# Side-chain changes in a nanobody against a bacterial thioesterase domain

A cysteine sits on a helix at the middle of this binding site, with valines beside it and charged side chains around them. The target is a bacterial thioesterase domain-containing protein, and the binder is a nanobody (VHH) modelled across that helix and a neighbouring strand.

Target sequence: MDFEAEIEIEIPFYDVDLAGIVWHGNYVKYFEVARCVLLDKLNYNYIDMKESGFFWPVIDIRLRYVNPAKFKQKISVRAAIKEWENRLKINYLIVDTETGNRLIRGYSVQVAVDIMSGEMLFASPPILFEKLGLKAP

Starting nanobody: QLQLVESGGGLVQAGGSMRLSCAASRNIFFMLVGWHRQAPGKQRELVAKIFFGVITYADSVKGRFTISRDNTKNTVYLQMNSLKVEDTAVYYCAALDVFRRAKYWGQGTQVTVSS

Structure prediction before any mutation:
């Protein structure tokens, strides 16, 4: 089962600061884009999540800044699901597409919240396992 | 708040070609964009979608239709070749704003393929 996605982004002008490098907060957007592609491949993007009766808020996110990205730089953003049983943890790696140089790494953690009750679930709902092609516990 | 306006629809003979365009009212760089269609008496179905080079086509249109986008013009295209009568439908442009988690629809453009 392929629980990963990789995309290429050419850094747009509106994401860089006066020094011509990506403002550090914009990397969160690149993680989210890669996550969106990954979840869309599984037919469980956040529209599908809502339709299944759950919100999946991000409750934790970490970025480690190794090297900055610049305007017009082509970067590769890889997202891979690391954990799914009690939370949805996704690892990210951003590299320069041409050189392979590591730019940013990190992760995000999401948990399921029942839309009707507002309850945060301790175990991930069976629908997540189904979308991953795994047996529901 | 996001307006999507389709153009390029109309009448075409079977075997012919047609290109649809969708103009967006603002920047679509970080949006998942695509085309859906609804034939009379049928449910709306995905035709094609594109997001950062990842493209998906419905099986019924693979090899005949090509989706593309021009982010500098905030425009999405659908090139339709080898058209069949069963391609007759209203074609809708759609965009998913990833950060707002909101999906937007155009009003649609009619494509009619005559035999």
């Amino acid at each position: 089962m392929d629980f990963e996605a990789e995309i290429e982004i050419e850094i747009p002008f509106y994401d860089v600061d006066l020094a011509g490098i990506v403002w550090h907060g914009n990397y969160v957007k690149y993680f989210e884009v890669a996550r969106c592609v990954l979840l869309d491949k599984l037919n469980y993007n956040y529209i599908d999540m809502k339709e299944s009766g759950f919100f999946w808020p991000v409750i934790d996110i970490r970025l480690r800044y190794v090297n900055p990205a610049k305007f017009k730089q082509k970067i590769s953003v890889r997202a891979a699901i690391k954990e799914w049983e009690n939370r949805l943890k996704i690892n990210y790696l951003i590299v320069d597409t041409e050189t392979g140089n590591r730019l940013i790494r990190g992760y995000s953690v999401q948990v399921a919240v029942d839309i009707m009750s507002g309850e945060m679930l301790f175990a991930s709902p069976p629908i997540l396992f189904e979308k991953l092609g795994l047996k529901a516990p | 708040q996001l307006q999507l306006v389709e153009s390029g629809g109309g009448l075409v003979q079977a075997g012919g070609s047609m290109r649809l365009s969708c103009a967006a009212s603002r920047n679509i760089f970080f949006m998942l964009v695509g085309w859906h269609r609804q034939a009379p008496g049928k449910q709306r179905e995905l035709v094609a979608k594109i997001f950062f080079g990842v493209i998906t086509y419905a099986d019924s249109v693979k090899g005949r239709f090509t989706i593309s986008r021009d982010n500098t013009k905030n425009t999405v295209y659908l090139q339709m070749n080898s058209l069949k009568v069963e391609d007759t439908a209203v074609y809708y442009c759609a965009a998913l704003d990833v950060f707002r988690r909101a999906k937007y629809w155009g009003q649609g453009t009619q494509v009619t393929v005559s035999s």

Structures and binding effects alike are computed predictions, presumably sensible guesses but not measurements. Residues are numbered sequentially along each chain, without an antibody numbering scheme.

At the start, the nanobody's CDR1 lies near target Pro12, Tyr14 and Tyr30. CDR2 reaches from target Ile7 and Ile9 on the strand to Cys36 and Asp40 on the helix, while CDR3 covers the area around target Glu32. Each variant is built on the best design so far, called the template, and compared with it. All changes are in the nanobody.

## Variant 1: phenylalanine 29 to isoleucine

Changing phenylalanine 29 to isoleucine in CDR1 gives a predicted loss. In the template, the ring rests against target Ile9 and Pro12, where the strand runs into a loop. The variant has no reliably modelled pose, so its contacts are unknown. Isoleucine is also hydrophobic, which suggests that the reach or flat face of the ring matters here. Phe29 stays.

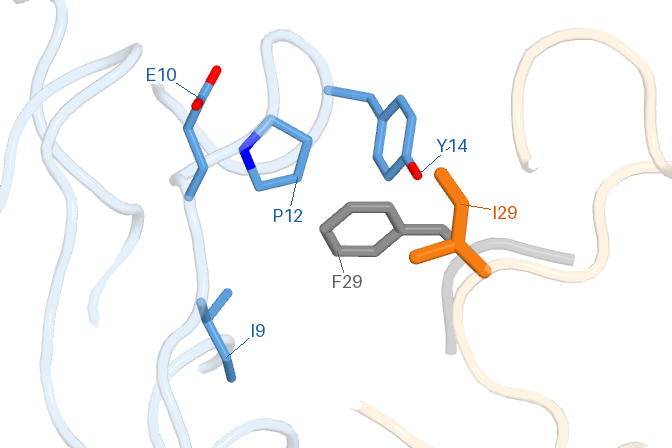
Phenylalanine 29 to isoleucine, with the old side chain in gray, the new one in orange and target Ile9, Glu10, Pro12 and Tyr14 in blue. Each close-up shows one of several predicted models, with close polar atoms joined by dashes; the text goes by what most predictions agree on, which may be fewer bonds.

## Variant 2: asparagine 27 to phenylalanine

With asparagine 27 changed to phenylalanine, also in CDR1, the nanobody is expected to be a much weaker binder. Asn27 lies against target Tyr14. Two aromatic rings can pair well in principle, but this variant cannot be placed on the target with confidence. Perhaps the space beside Tyr14 suits a small polar amide better than a bulky ring. The template is unchanged.

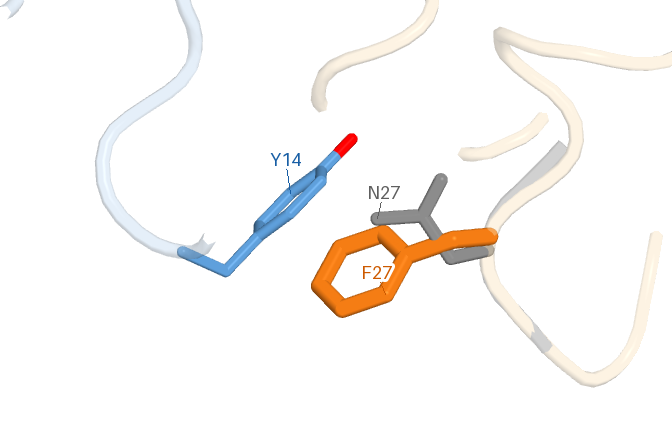
Asparagine 27 to phenylalanine beside target Tyr14, with the variant laid onto the template's pose.

## Variant 3: lysine 103 to tyrosine

In CDR3, lysine 103 to tyrosine brings a predicted gain. The lysine has no consistent contact with the target, whereas the tyrosine settles against target Ile47. Nanobody Val54 in CDR2 also picks up a contact with target Val37. A ring probably covers the nonpolar isoleucine better than a flexible, charged chain can. Tyr103 enters the template.

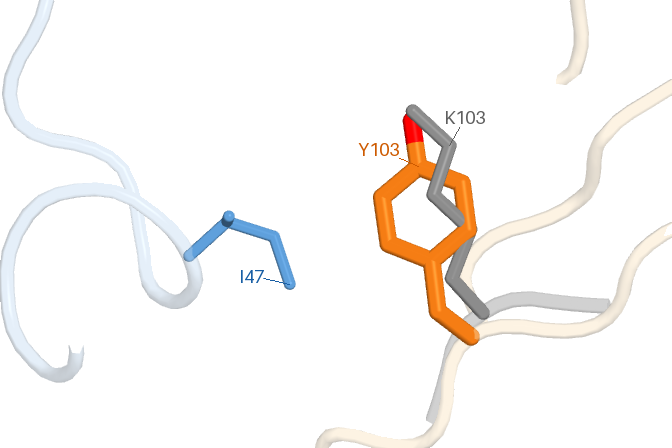
Lysine 103 to tyrosine, shown with target Ile47.

## Variant 4: phenylalanine 51 to lysine

A large predicted loss follows the change of phenylalanine 51 to lysine in CDR2. Phe51 covers target Val33, Cys36 and Val37, the nonpolar face of the helix, and no dependable pose emerges with lysine in its place. The likely cost is bringing a charge onto a surface that cannot make up for the water it sheds. The template keeps Phe51.

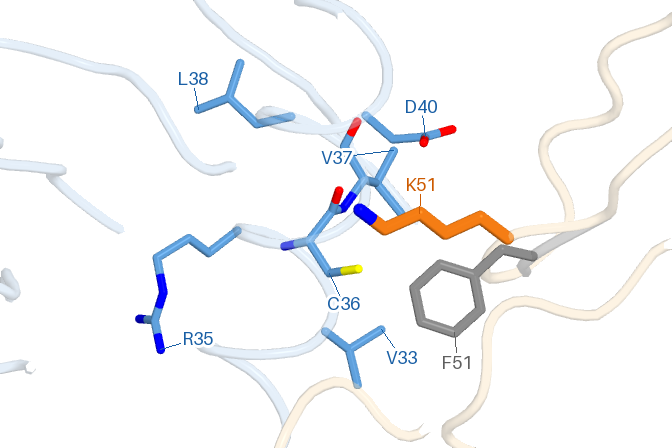
Phenylalanine 51 to lysine, overlaid on the template's pose near target Val33, Cys36, Val37 and Asp40.

## Variant 5: valine 98 to phenylalanine

Valine 98 to phenylalanine, in CDR3, is expected to make a far weaker binder. In the current template, the valine sits against target Cys36. The variant's placement is uncertain, so crowding is only an inference, but a ring may well be too large where the loop lies close to the helix. Val98 is retained.

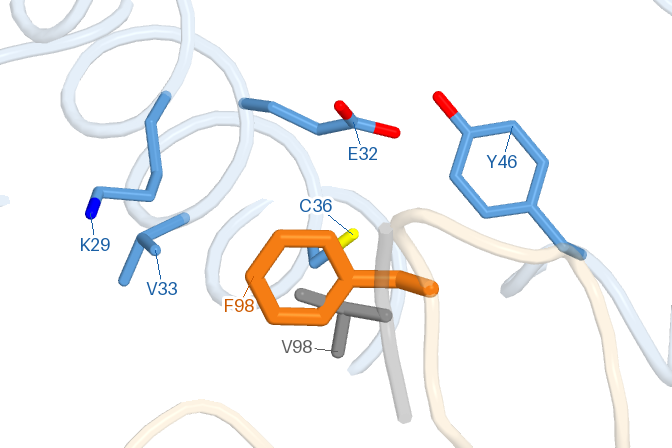
Valine 98 to phenylalanine among target Lys29, Glu32, Val33, Cys36 and Tyr46.

## Variant 6: phenylalanine 30 to tyrosine

Changing phenylalanine 30 to tyrosine in CDR1 produces a large predicted gain. The phenylalanine touches the target's Pro12, Lys29, Tyr30 and Val33. The new ring keeps all of these except Pro12, and adds a hydrogen bond to target Asp15. The hydroxyl is the only chemical difference, and a carboxylate is a good acceptor for it, so this bond probably explains the gain. The template now carries tyrosines at 30 and 103.

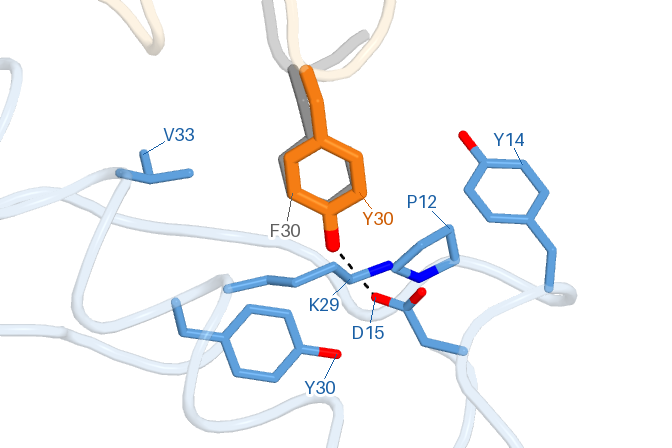
Phenylalanine 30 to tyrosine, with the target's Pro12, Asp15, Lys29, Tyr30 and Val33.

## Variant 7: arginine 101 to phenylalanine

The CDR3 change of arginine 101 to phenylalanine comes out as a predicted loss. Arg101 forms a salt bridge with target Glu32 and leans on Tyr46, although it also lies near the like charge of target Arg35. Phenylalanine removes that repulsion and touches target Tyr46 and Ile47, but gives up the salt bridge. The charge pair seems to be worth more than the added nonpolar contact, and Arg101 stays.

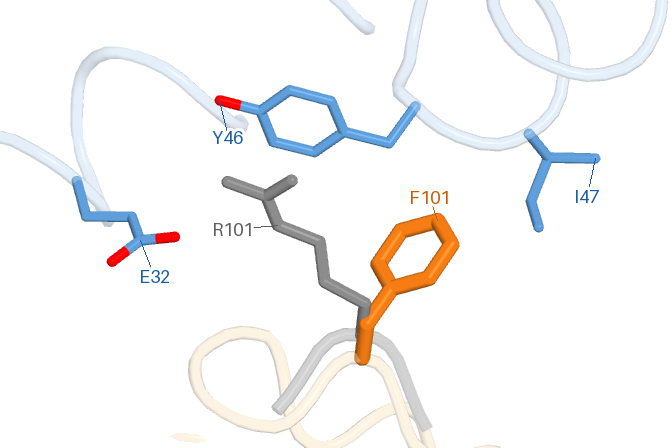
Arginine 101 to phenylalanine near target Glu32, Tyr46 and Ile47.

## Variant 8: phenylalanine 52 to valine

A much weaker binder is expected from phenylalanine 52 to valine in CDR2. The ring bridges the target's strand, at Ile7 and Ile9, and its helix, at Val33. Valine reaches only Val33. Nanobody Val98 gains a contact with target Glu32, but this apparently does little to offset leaving the strand's isoleucines uncovered. The change is dropped.

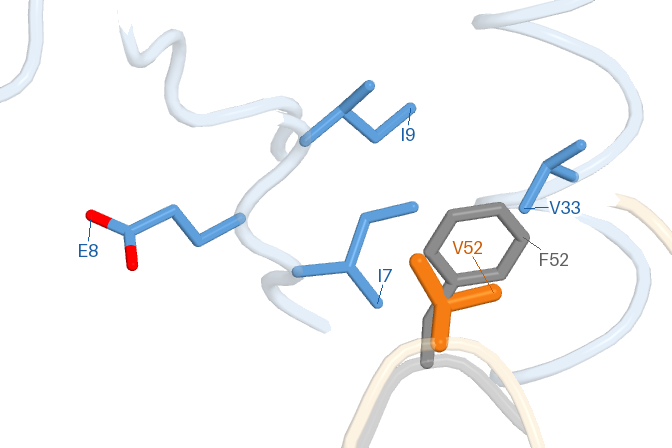
Phenylalanine 52 to valine, with target Ile7, Glu8, Ile9 and Val33.

## Variant 9: phenylalanine 99 to tyrosine

Phenylalanine 99 to tyrosine, in CDR3, results in a large predicted loss. Phe99 lies along the helix against target Lys29, Glu32 and Val33. With tyrosine there is no trustworthy pose, so the contacts cannot show the cause. The hydroxyl may lack either room or a hydrogen-bond partner. Phe99 remains in the template.

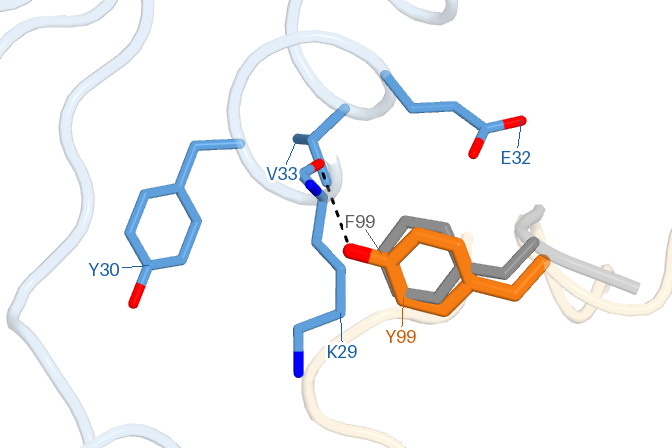
Phenylalanine 99 to tyrosine beside the target's Lys29, Tyr30, Glu32 and Val33.

## Variant 10: phenylalanine 99 to leucine

At the same position, phenylalanine 99 to leucine is expected to give a weaker binder. Leucine still meets target Lys29 and Glu32 but loses Val33. Elsewhere, nanobody Val98 gains target Glu32, while nanobody Val54 parts from target Val37. Together with the tyrosine variant, this suggests a spot fitted to a plain ring, where a smaller hydrophobe costs less than an added hydroxyl. The template is unchanged.

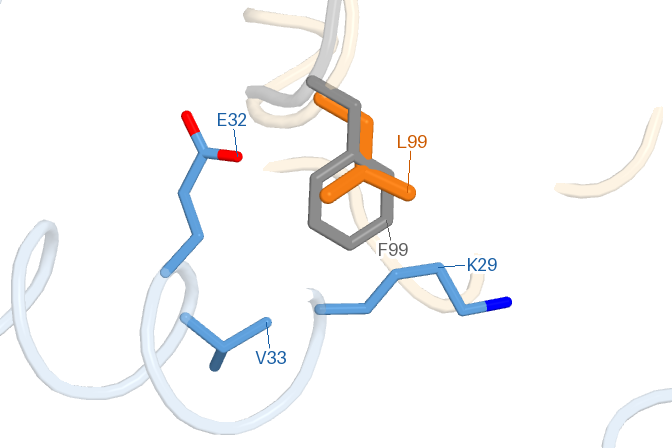
Phenylalanine 99 to leucine, with target Lys29, Glu32 and Val33.

## Variant 11: valine 98 to leucine

Changing valine 98 to leucine in CDR3 leads to a predicted loss. Where valine touches only target Cys36, leucine also reaches Glu32, Val33 and Tyr46. However, nanobody Phe52 loses target Ile7, and nanobody Phe99 loses target Val33. Extra bulk at 98 seems to unseat other parts of the interface, a reading that also fits the phenylalanine variant at this position. Val98 stays.

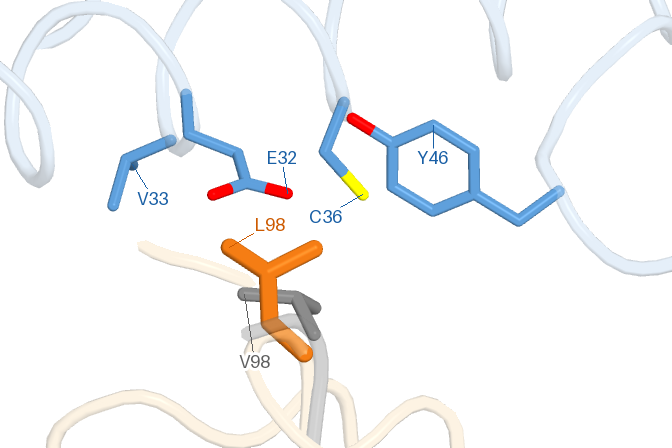
Valine 98 to leucine among target Glu32, Val33, Cys36 and Tyr46.

## Variant 12: phenylalanine 51 to leucine

With phenylalanine 51 changed to leucine in CDR2, the nanobody is expected to be a stronger binder. Leucine keeps the ring's contact with target Val37 and gives up Val33 and Cys36. The new contacts appear in CDR3: nanobody Leu96 meets target Tyr46, and nanobody Val98 adds target Glu32 and Val33. The smaller side chain may let CDR3 settle closer while, unlike lysine, keeping the patch nonpolar. Leu51 joins Tyr30 and Tyr103 in the template.

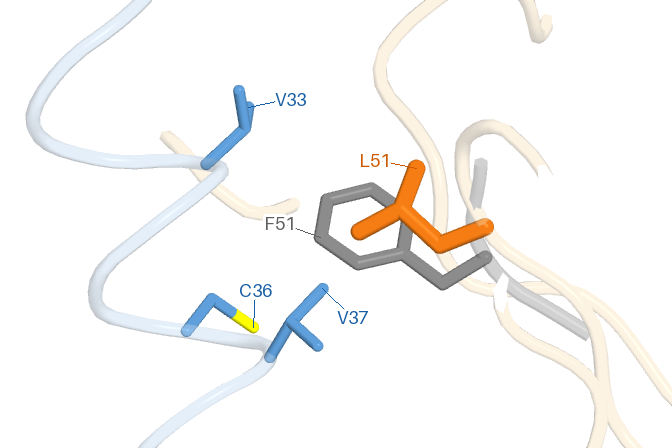
Phenylalanine 51 to leucine, with target Val33, Cys36 and Val37.

## Variant 13: phenylalanine 29 to tyrosine

Phenylalanine 29 to tyrosine, in CDR1, leaves predicted binding about level. The ring still rests on target Pro12, and a hydrogen bond to the backbone of target Glu10 replaces the contact with Ile9. The exchange appears roughly even. Given the loss with isoleucine, the aromatic ring looks like the important feature. The template keeps Phe29.

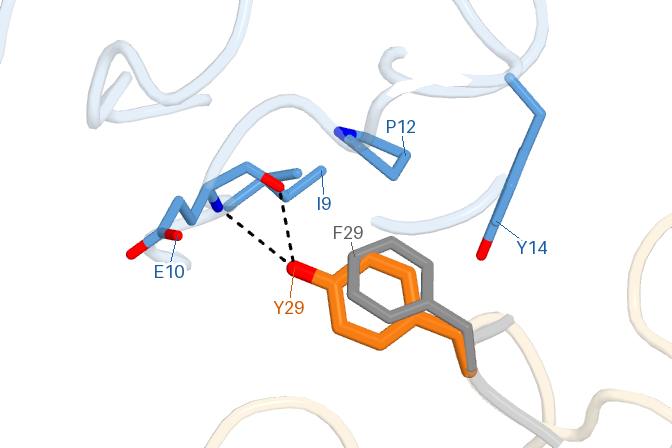
Phenylalanine 29 to tyrosine near target Ile9, Glu10, Pro12 and Tyr14.

## Variant 14: lysine 49 to leucine

For lysine 49 to leucine in CDR2, the predicted loss is large. Lys49 forms a salt bridge with target Asp40, just beyond the nonpolar face of the helix. Leucine cannot pair with a carboxylate, and the variant's position on the target is left in doubt. The bridge plausibly anchors this edge of the interface, and Lys49 is retained.

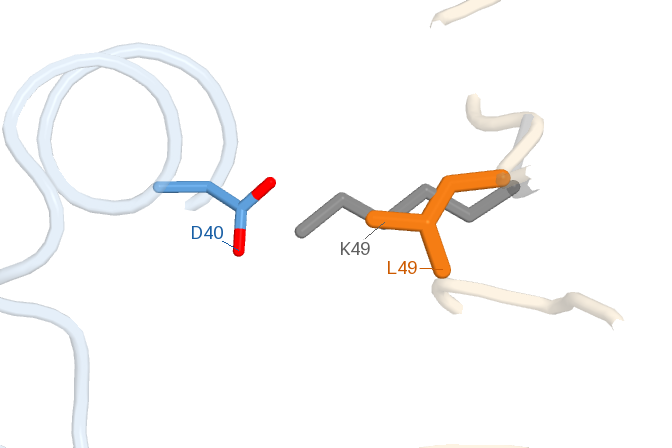
Lysine 49 to leucine beside target Asp40, with the variant superimposed on the template's pose.

## Variant 15: asparagine 27 to isoleucine

The variant with asparagine 27 changed to isoleucine in CDR1 is expected to be a weaker binder. In the current template, Asn27 makes a hydrogen bond to target Tyr14. Isoleucine touches the same residue, but its side chain cannot form that bond. Both nonpolar replacements at 27 fare worse than asparagine, which points to a preference for a small polar group. Asn27 stays.

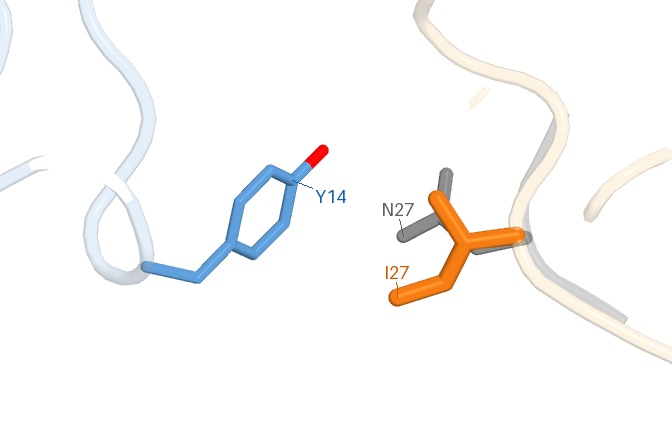
Asparagine 27 to isoleucine, shown with target Tyr14.

## Variant 16: phenylalanine 52 to tyrosine

In CDR2, phenylalanine 52 to tyrosine gives a large predicted loss. Phe52 now contacts target Ile7, Glu8, Ile9 and Val33, and tyrosine keeps all but Glu8. So small a difference in contacts does not explain the size of the loss. One possibility is that the hydroxyl sits unpaired among nonpolar side chains. The change is not kept.

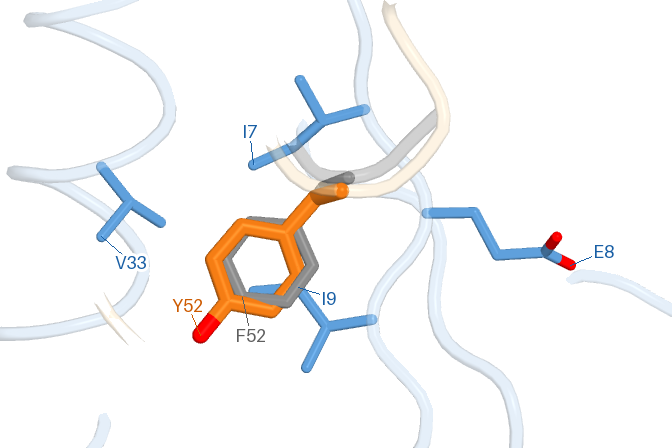
Phenylalanine 52 to tyrosine, with target Ile7, Glu8, Ile9 and Val33.

## The resulting design

The best design is variant 12, which combines phenylalanine 30 to tyrosine, phenylalanine 51 to leucine and lysine 103 to tyrosine. Its interface is modelled with confidence, and it is expected to be a much stronger binder than the starting nanobody.

Final nanobody: QLQLVESGGGLVQAGGSMRLSCAASRNIFYMLVGWHRQAPGKQRELVAKILFGVITYADSVKGRFTISRDNTKNTVYLQMNSLKVEDTAVYYCAALDVFRRAYYWGQGTQVTVSS

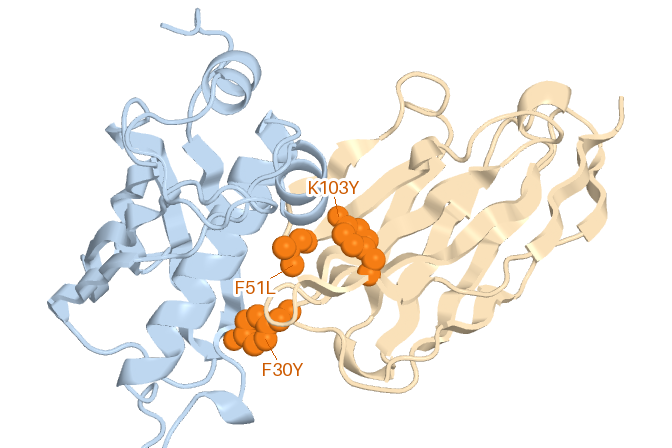
The whole final complex, with the target in pale blue, the nanobody in pale orange and the side chains that differ from the start as orange spheres.

## What this target wants from a binder

The predictions favor closely fitted nonpolar side chains over target Val33, Cys36 and Val37 and the adjoining Ile7 and Ile9. On the nanobody, that means phenylalanine at 52 to span strand and helix, phenylalanine at 99 along the helix, leucine at 51 and a compact valine at 98, whose backbone also forms a hydrogen bond to target Tyr46 in the final model.

Around this core, they favor polar groups with specific partners. Nanobody Tyr30 and Asn27 form hydrogen bonds to target Asp15 and Tyr14 respectively, while nanobody Lys49 and Arg101 pair with target Asp40 and Glu32. Rings suit the edges, with either phenylalanine or tyrosine at 29 against target Pro12, and tyrosine at 103 against target Ile47.

The predictions disfavor a hydroxyl or a smaller side chain at 52 or 99, extra bulk at 98, lysine at 51, isoleucine at 29, and hydrophobic replacements at 27, 49 or 101. They also favor judging each side chain by its effect on the whole interface: leucine at 98 touches more of the target for a predicted loss, while leucine at 51 touches less for a predicted gain.